Designing a nanobody against a luciferase domain-containing protein

The target is a luciferase domain-containing protein from an Acidobacteriota bacterium, possibly a single domain of it: MRNQIQQIQKEVISWNGVTSSPHRFGGIEFRFGDAEIGHLHLGGTLDIPFPISVRKQLLEEGLVEPHHYVPNSGWVTFRAAADNVPRALWLLQLSYLRYALKATRKLEPSGGPRTAALRQVFSELVRLVPRDTEAKEQPA

The starting nanobody, numbered sequentially along its chain, is: QVQLVESGGALVQPGGSLRLSCAASGFTFLLFIMRWYRQAPGKEREWVAGMLVFTGSTSYEDSVKGRFTISRDDARNTVYLQMNSLKPEDTAVYYCNVAGREDYWGQGTQVTVSS

Predicted structure:
Amino acid sequence: MRNQIQQIQKEVISWNGVTSSPHRFGGIEFRFGDAEIGHLHLGGTLDIPFPISVRKQLLEEGLVEPHHYVPNSGWVTFRAAADNVPRALWLLQLSYLRYALKATRKLEPSGGPRTAALRQVFSELVRLVPRDTEAKEQPA
Amino acid sequence: QVQLVESGGALVQPGGSLRLSCAASGFTFLLFIMRWYRQAPGKEREWVAGMLVFTGSTSYEDSVKGRFTISRDDARNTVYLQMNSLKPEDTAVYYCNVAGREDYWGQGTQVTVSS
Repeated sequence: MRNQIQQIQKEVISWNGVTSSPHRFGGIEFRFGDAEIGHLHLGGTLDIPFPISVRKQLLEEGLVEPHHYVPNSGWVTFRAAADNVPRALWLLQLSYLRYALKATRKLEPSGGPRTAALRQVFSELVRLVPRDTEAKEQPA
Repeated sequence: QVQLVESGGALVQPGGSLRLSCAASGFTFLLFIMRWYRQAPGKEREWVAGMLVFTGSTSYEDSVKGRFTISRDDARNTVYLQMNSLKPEDTAVYYCNVAGREDYWGQGTQVTVSS
């Protein structure tokens, strides 16, 4: 578990604009500017905030767990382990891109090339793997 | 349809250099996190390096930092791992990885550092 936590920390703090700080009980909190993009507990529990609609989609697909103590929020929980660190980082990347997009929109109020690029990255990242519902469709 | 194909593994002498390639297809490669992992016989697969391709941000495991460099060629949808000052302990099968809703891994390419 320590090697996995170190990988997550090293990758996430390398992302432009991301800083880290202590989280309670020896955990690590990741931030983009004033926004928390997620925090990682020593045991490998990862808590990540999302918009409610994204949270609902992730829960429906079984990709994350609901946060036990904040049930009416956008927070989700993911248990990082040796074999799923890429999934943990994918979830953190989604949270990072959401806040990066919000920040870019403040700099480009009428839209612009950076905002458009970030929207495309977010859309492609969410669609990387075909869903089961696509496998069940019967187009001509 | 997502495919990752590693290449460039070889037998090299200690102190030598080698460049690995990971050719990606089936998605818009430059938009994701690409990673290199390695697995030596009898050991767990370990993370080596990563790149958030959109921004070019890179990160490295401590034992390779300063010796290995991850880079990309967006026109060829390819990620590279430049490995300098190679040591016998770098001997492993090297894998590239991309993650989304599921993980994708290449087949691996063998690197052997031996005198």

All structures and effects here are computed rather than measured, and real binding may differ.

1. L52Y+F54M+G100E is expected to reduce affinity greatly. In the starting binder's CDR2, L52 rests against target W15, Q93 and Y96, and F54 against target A117, L118 and V121, while G100 in CDR3 only grazes the target. The variant cannot be placed reliably, so its contacts are unknown and no single swap can be blamed. The starting sequence remains the working design.

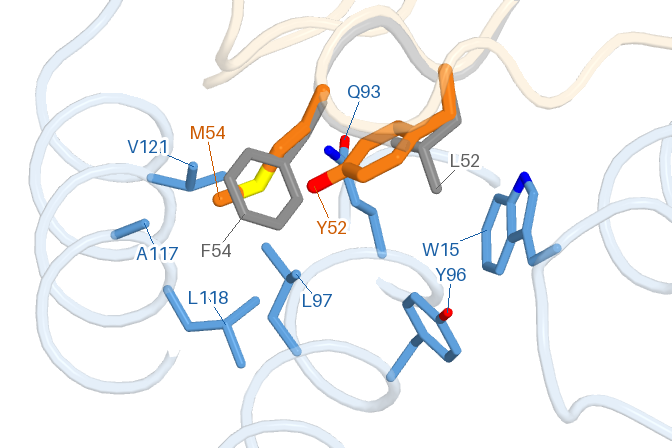
L52Y+F54M overlaid on the earlier pose near target W15, Y96 and V121, with old side chains gray, new ones orange and target residues blue. Dashes in these pictures mark polar contacts in a single prediction; a bond that most other predictions lack is treated as absent in the text.

2. For I33V+G100V+R101H, the predicted effect is strongly negative. Binder I33 in CDR1 lies against target W15 and Q93, and binder R101 in CDR3 forms a salt bridge with target E61. Histidine is shorter than arginine and usually uncharged, so it probably cannot keep that bridge. With three swaps and no dependable pose, the cause stays open, and the variant is dropped.

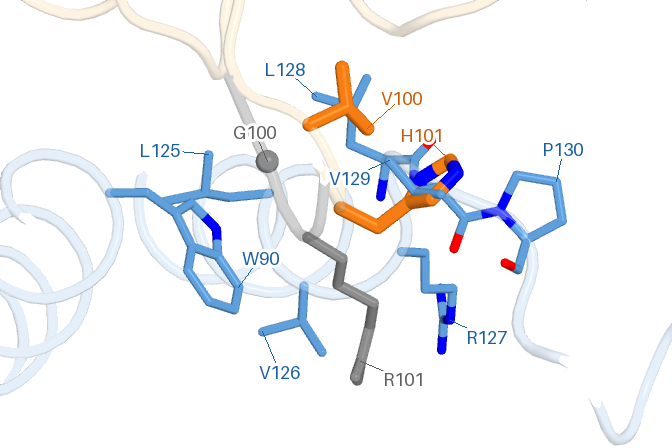
R101H+G100V overlaid on the earlier pose near target W90, L128 and V129.

3. L52I+N97K is far less likely to bind, by the model, and is discarded. Isoleucine branches closer to the backbone than leucine, which could disturb the fit against target W15, Q93 and Y96. Lysine adds length and charge in CDR3, where binder N97 just brushes target P86. No trustworthy pose emerges to separate these possibilities.

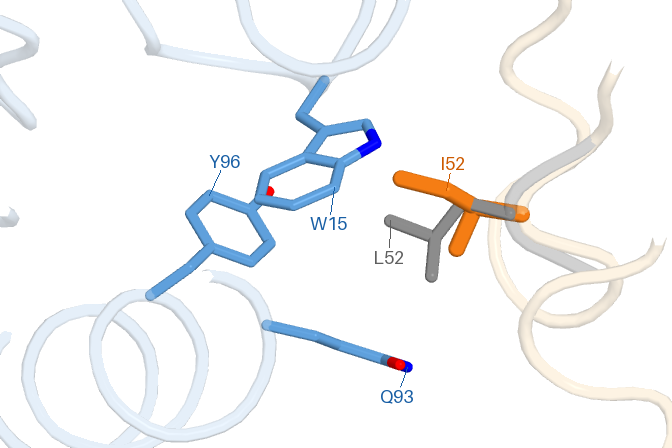
L52I overlaid on the earlier pose near target W15, Q93 and Y96.

4. G100F alone has a large negative predicted effect and is not kept. The binder's glycine makes only glancing contact with target R87, W90 and L128, yet with phenylalanine there the complex has no convincing pose. The space may be too tight for a ring, or CDR3 may need a backbone shape that glycine adopts most easily. A residue can matter while hardly touching the target.

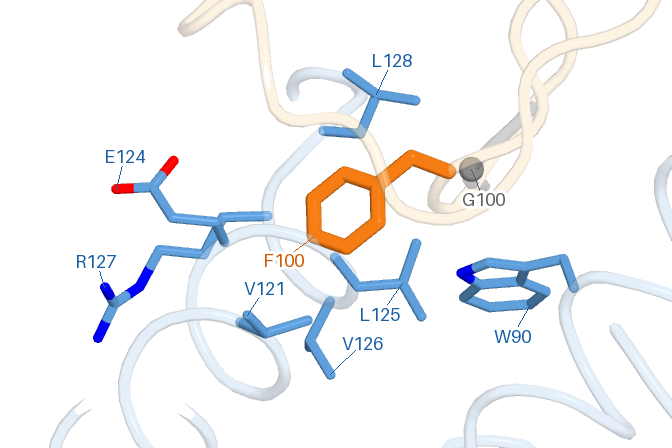
G100F overlaid on the earlier pose near target W90, L125 and L128.

5. A steep loss of affinity is expected from I33G+A99P+E102S. Glycine removes the binder side chain that meets target W15 and Q93, and proline restricts the CDR3 backbone where A99 meets target P86. Binder E102 has little contact to lose, only skimming target R87. The variant's placement is too uncertain to show which change matters, and the working design stands.

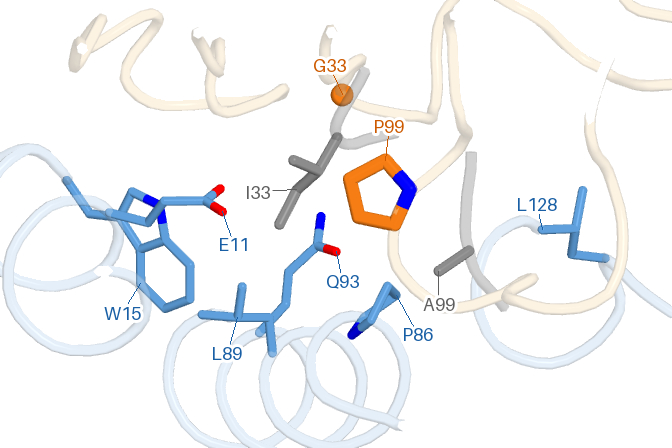
I33G+A99P overlaid on the earlier pose near target W15, P86 and Q93.

6. With T28P, the nanobody is less likely to bind, by the model. Binder T28 in CDR1 grazes target E124, whereas the proline holds no consistent contact, and binder F32 loses touch with target L128. Proline may shift the loop unfavorably in this sequence context. The variant is set aside.

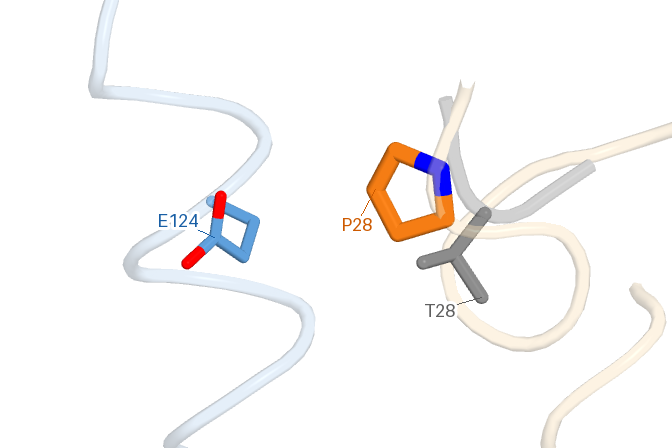
T28P shown with target E124.

7. T28K+D103F is expected to leave affinity about unchanged. Binder K28, like the threonine, only skims target E124, with no salt bridge despite the opposite charges. In CDR3, F103 keeps the aspartate's contact with target P86 and adds N84 and R87, while binder G100 gains a backbone hydrogen bond to that R87. The extra contacts bring no net predicted benefit, and neither swap is retained.

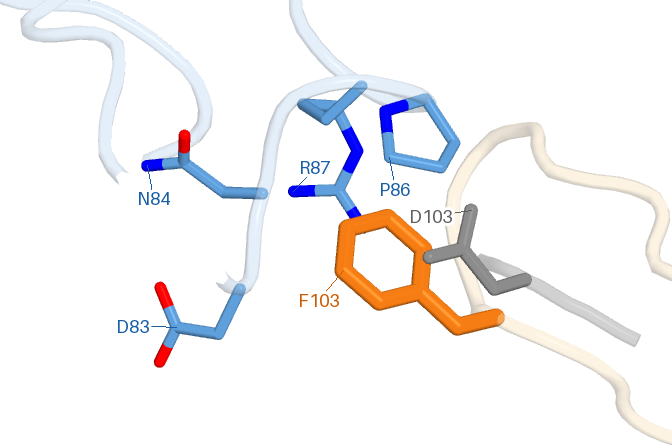
D103F shown with target N84, P86 and R87.

8. R35H is expected to enhance affinity. Binder R35 in CDR1 forms a salt bridge with target E11 and reaches target P86 and L89; histidine contacts only E11, through a hydrogen bond. Elsewhere, target L128 trades its contact with binder F32 for one with binder R101. The contacts do not readily explain the gain, though a compact polar ring may fit more comfortably here than a long charged chain. This variant becomes the working design.

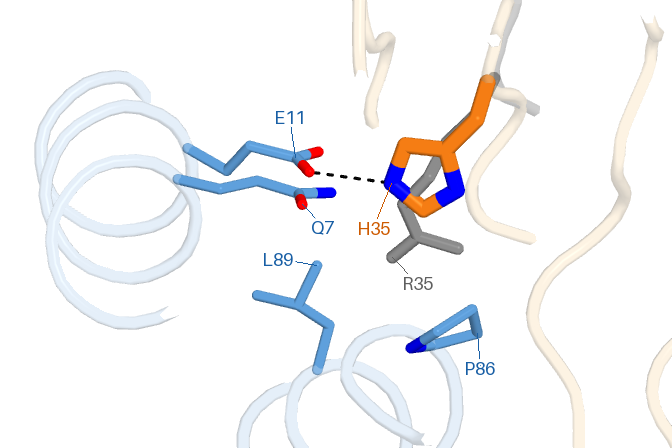
R35H shown with target E11, P86 and L89.

9. The predicted effect of S57Y is sharply negative. Binder S57 in CDR2 sits against target S14 and W15 and hydrogen-bonds to the S14 backbone, while the tyrosine variant finds no reliable pose. Tyrosine also has a hydroxyl, but holds it much farther out on a bulky ring that probably cannot fit so near the target's main chain. Serine stays.

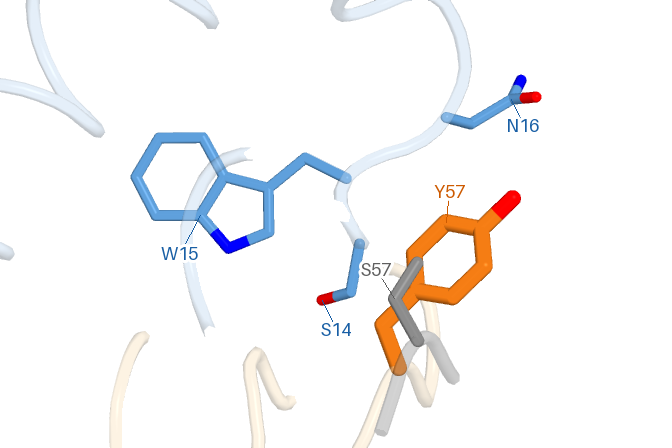
S57Y shown with target S14, W15 and N16.

10. L52V+F54G is expected to reduce affinity. Binder V52 still touches target W15 but no longer reaches Q93 or Y96, and G54 gives up the phenylalanine's contacts with target L118 and V121. Binder S57 also loses target W15, although binder R101 picks up target L63. Shrinking both CDR2 side chains likely leaves this largely hydrophobic patch poorly covered, and the pair is rejected.

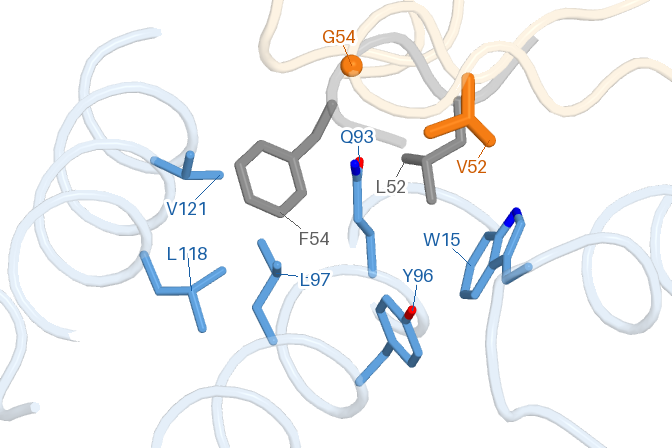
L52V+F54G shown with target W15, Y96, L118 and V121.

11. For I33V, the predicted effect is roughly neutral. Binder I33 now touches target W15, L89 and Q93; valine retains only Q93, while binder H35 gains target P86. A slightly smaller hydrophobic residue thus seems tolerable. This points to G100V or R101H as the trouble in variant 2, although that variant still had R35. The working design keeps isoleucine.

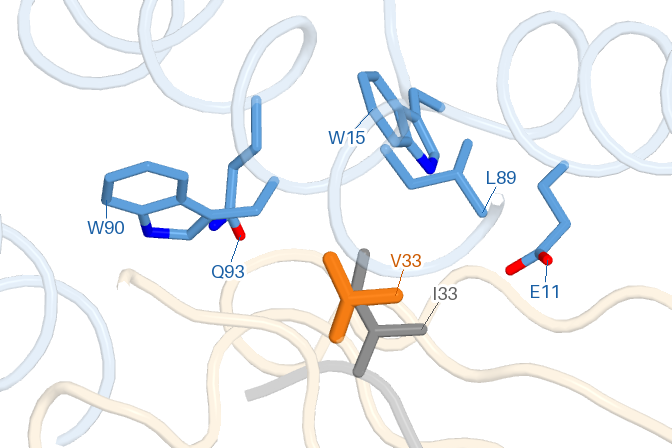
I33V shown with target W15, L89 and Q93.

12. L31M+D103F is about as likely to bind as the working design, by the model. In CDR1, M31 preserves the leucine's contacts with target V121 and E124 and shows a backbone hydrogen bond to target Q93. Binder F103 again extends from target P86 to N84 and R87, while binder R101 loses target L128. The gains may be small or offset, and neither swap is carried forward.

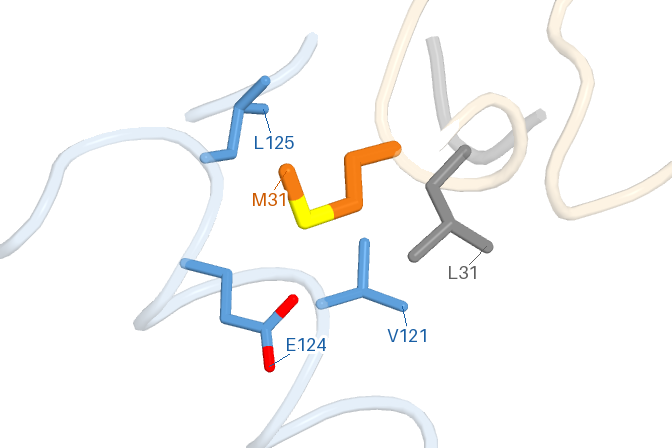
L31M shown with target V121, E124 and L125.

13. G50K+G100L makes binding much less likely, by the model, and is dropped. Binder G50 in CDR2 lightly touches target E11, and binder G100 does the same with target R87 and W90. Lysine could in principle pair with the glutamate, but no credible pose is found. Crowding is plausible at either site, and the result fits the predicted losses seen with glutamate, valine and phenylalanine at position 100.

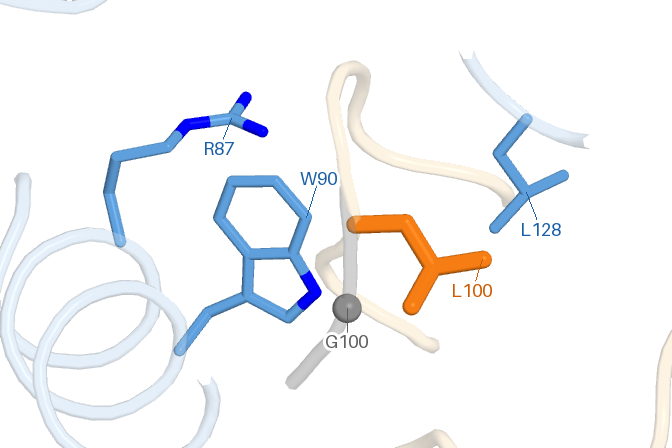
G100L overlaid on the earlier pose near target R87, W90 and L128.

14. The predicted effect of L30R+L52M is positive. Binder position 30 in CDR1 has no lasting target contact as either residue, and M52 meets the same target W15, Q93 and Y96 as leucine, so the contacts leave the gain unexplained. Flexible methionine may settle better between the aromatic rings, or arginine may suit an exposed position, but neither swap is tested alone. Both join R35H in the working design.

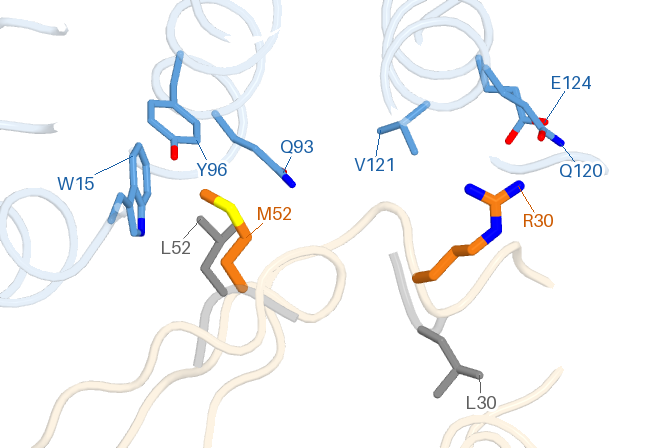
L52M+L30R shown with target W15, Q93, Y96 and E124.

15. T28P+L31T+E102Y is expected to enhance affinity, and all three swaps are kept. Binder P28 now rests against target E124, where T28 has no stable contact. Binder T31 keeps the contacts with target V121 and E124 and the backbone hydrogen bond to target Q93 that L31 makes by this stage. It also reaches target L125 and hydrogen-bonds to E124, as leucine's side chain cannot. Binder Y102 only grazes target R87, L128 and V129. Since T28P alone is unfavorable in variant 6, its effect may depend on its neighbors, or the other swaps may outweigh it.

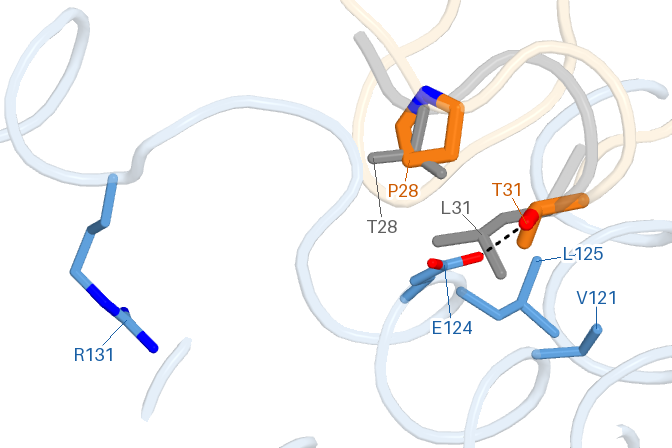
L31T+T28P shown with target V121, E124 and L125.

Variant 15 is the best design overall. It carries T28P+L30R+L31T+R35H+L52M+E102Y, has a confidently modelled interface and is predicted to be far more likely to bind than the starting nanobody: QVQLVESGGALVQPGGSLRLSCAASGFPFRTFIMHWYRQAPGKEREWVAGMMVFTGSTSYEDSVKGRFTISRDDARNTVYLQMNSLKPEDTAVYYCNVAGRYDYWGQGTQVTVSS

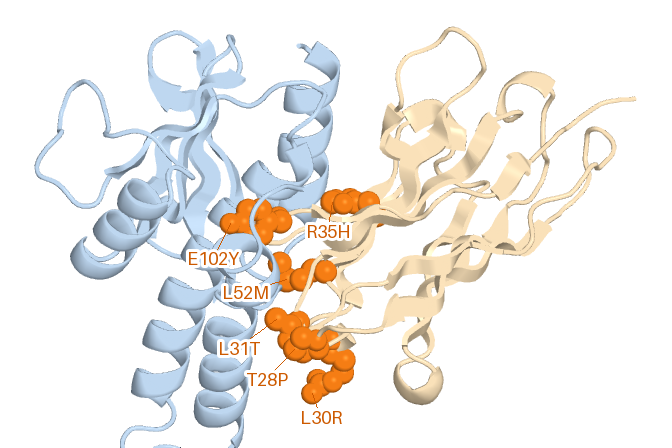
The final complex, with the target pale blue, the binder pale orange and side chains that differ from the start as orange spheres.

For this target, the predictions favor hydrophobic cover across the middle of the site. Binder I33 and M52 meet target W15 and Q93, with valine tolerated at 33, and binder F32 and F54 cover target L125, L128, L118 and V121.

Around that core, they favor polar groups of suitable reach: binder H35 at target E11, a small S57 at the target's S14 backbone, and, within a combination of swaps, T31 at target E124. Binder R101 bridges to target E61 and hydrogen-bonds to the target backbone at R87 and V126. The binder's framework residues Y37, W47 and D62 engage target Q7, E11 and K10, though they are never varied.

The predictions argue against replacing binder G100, putting a bulky ring at 57, or shrinking 52 and 54 together. Added contact is no guarantee either: F103 touches more of the target, yet neither variant carrying it is expected to bind better.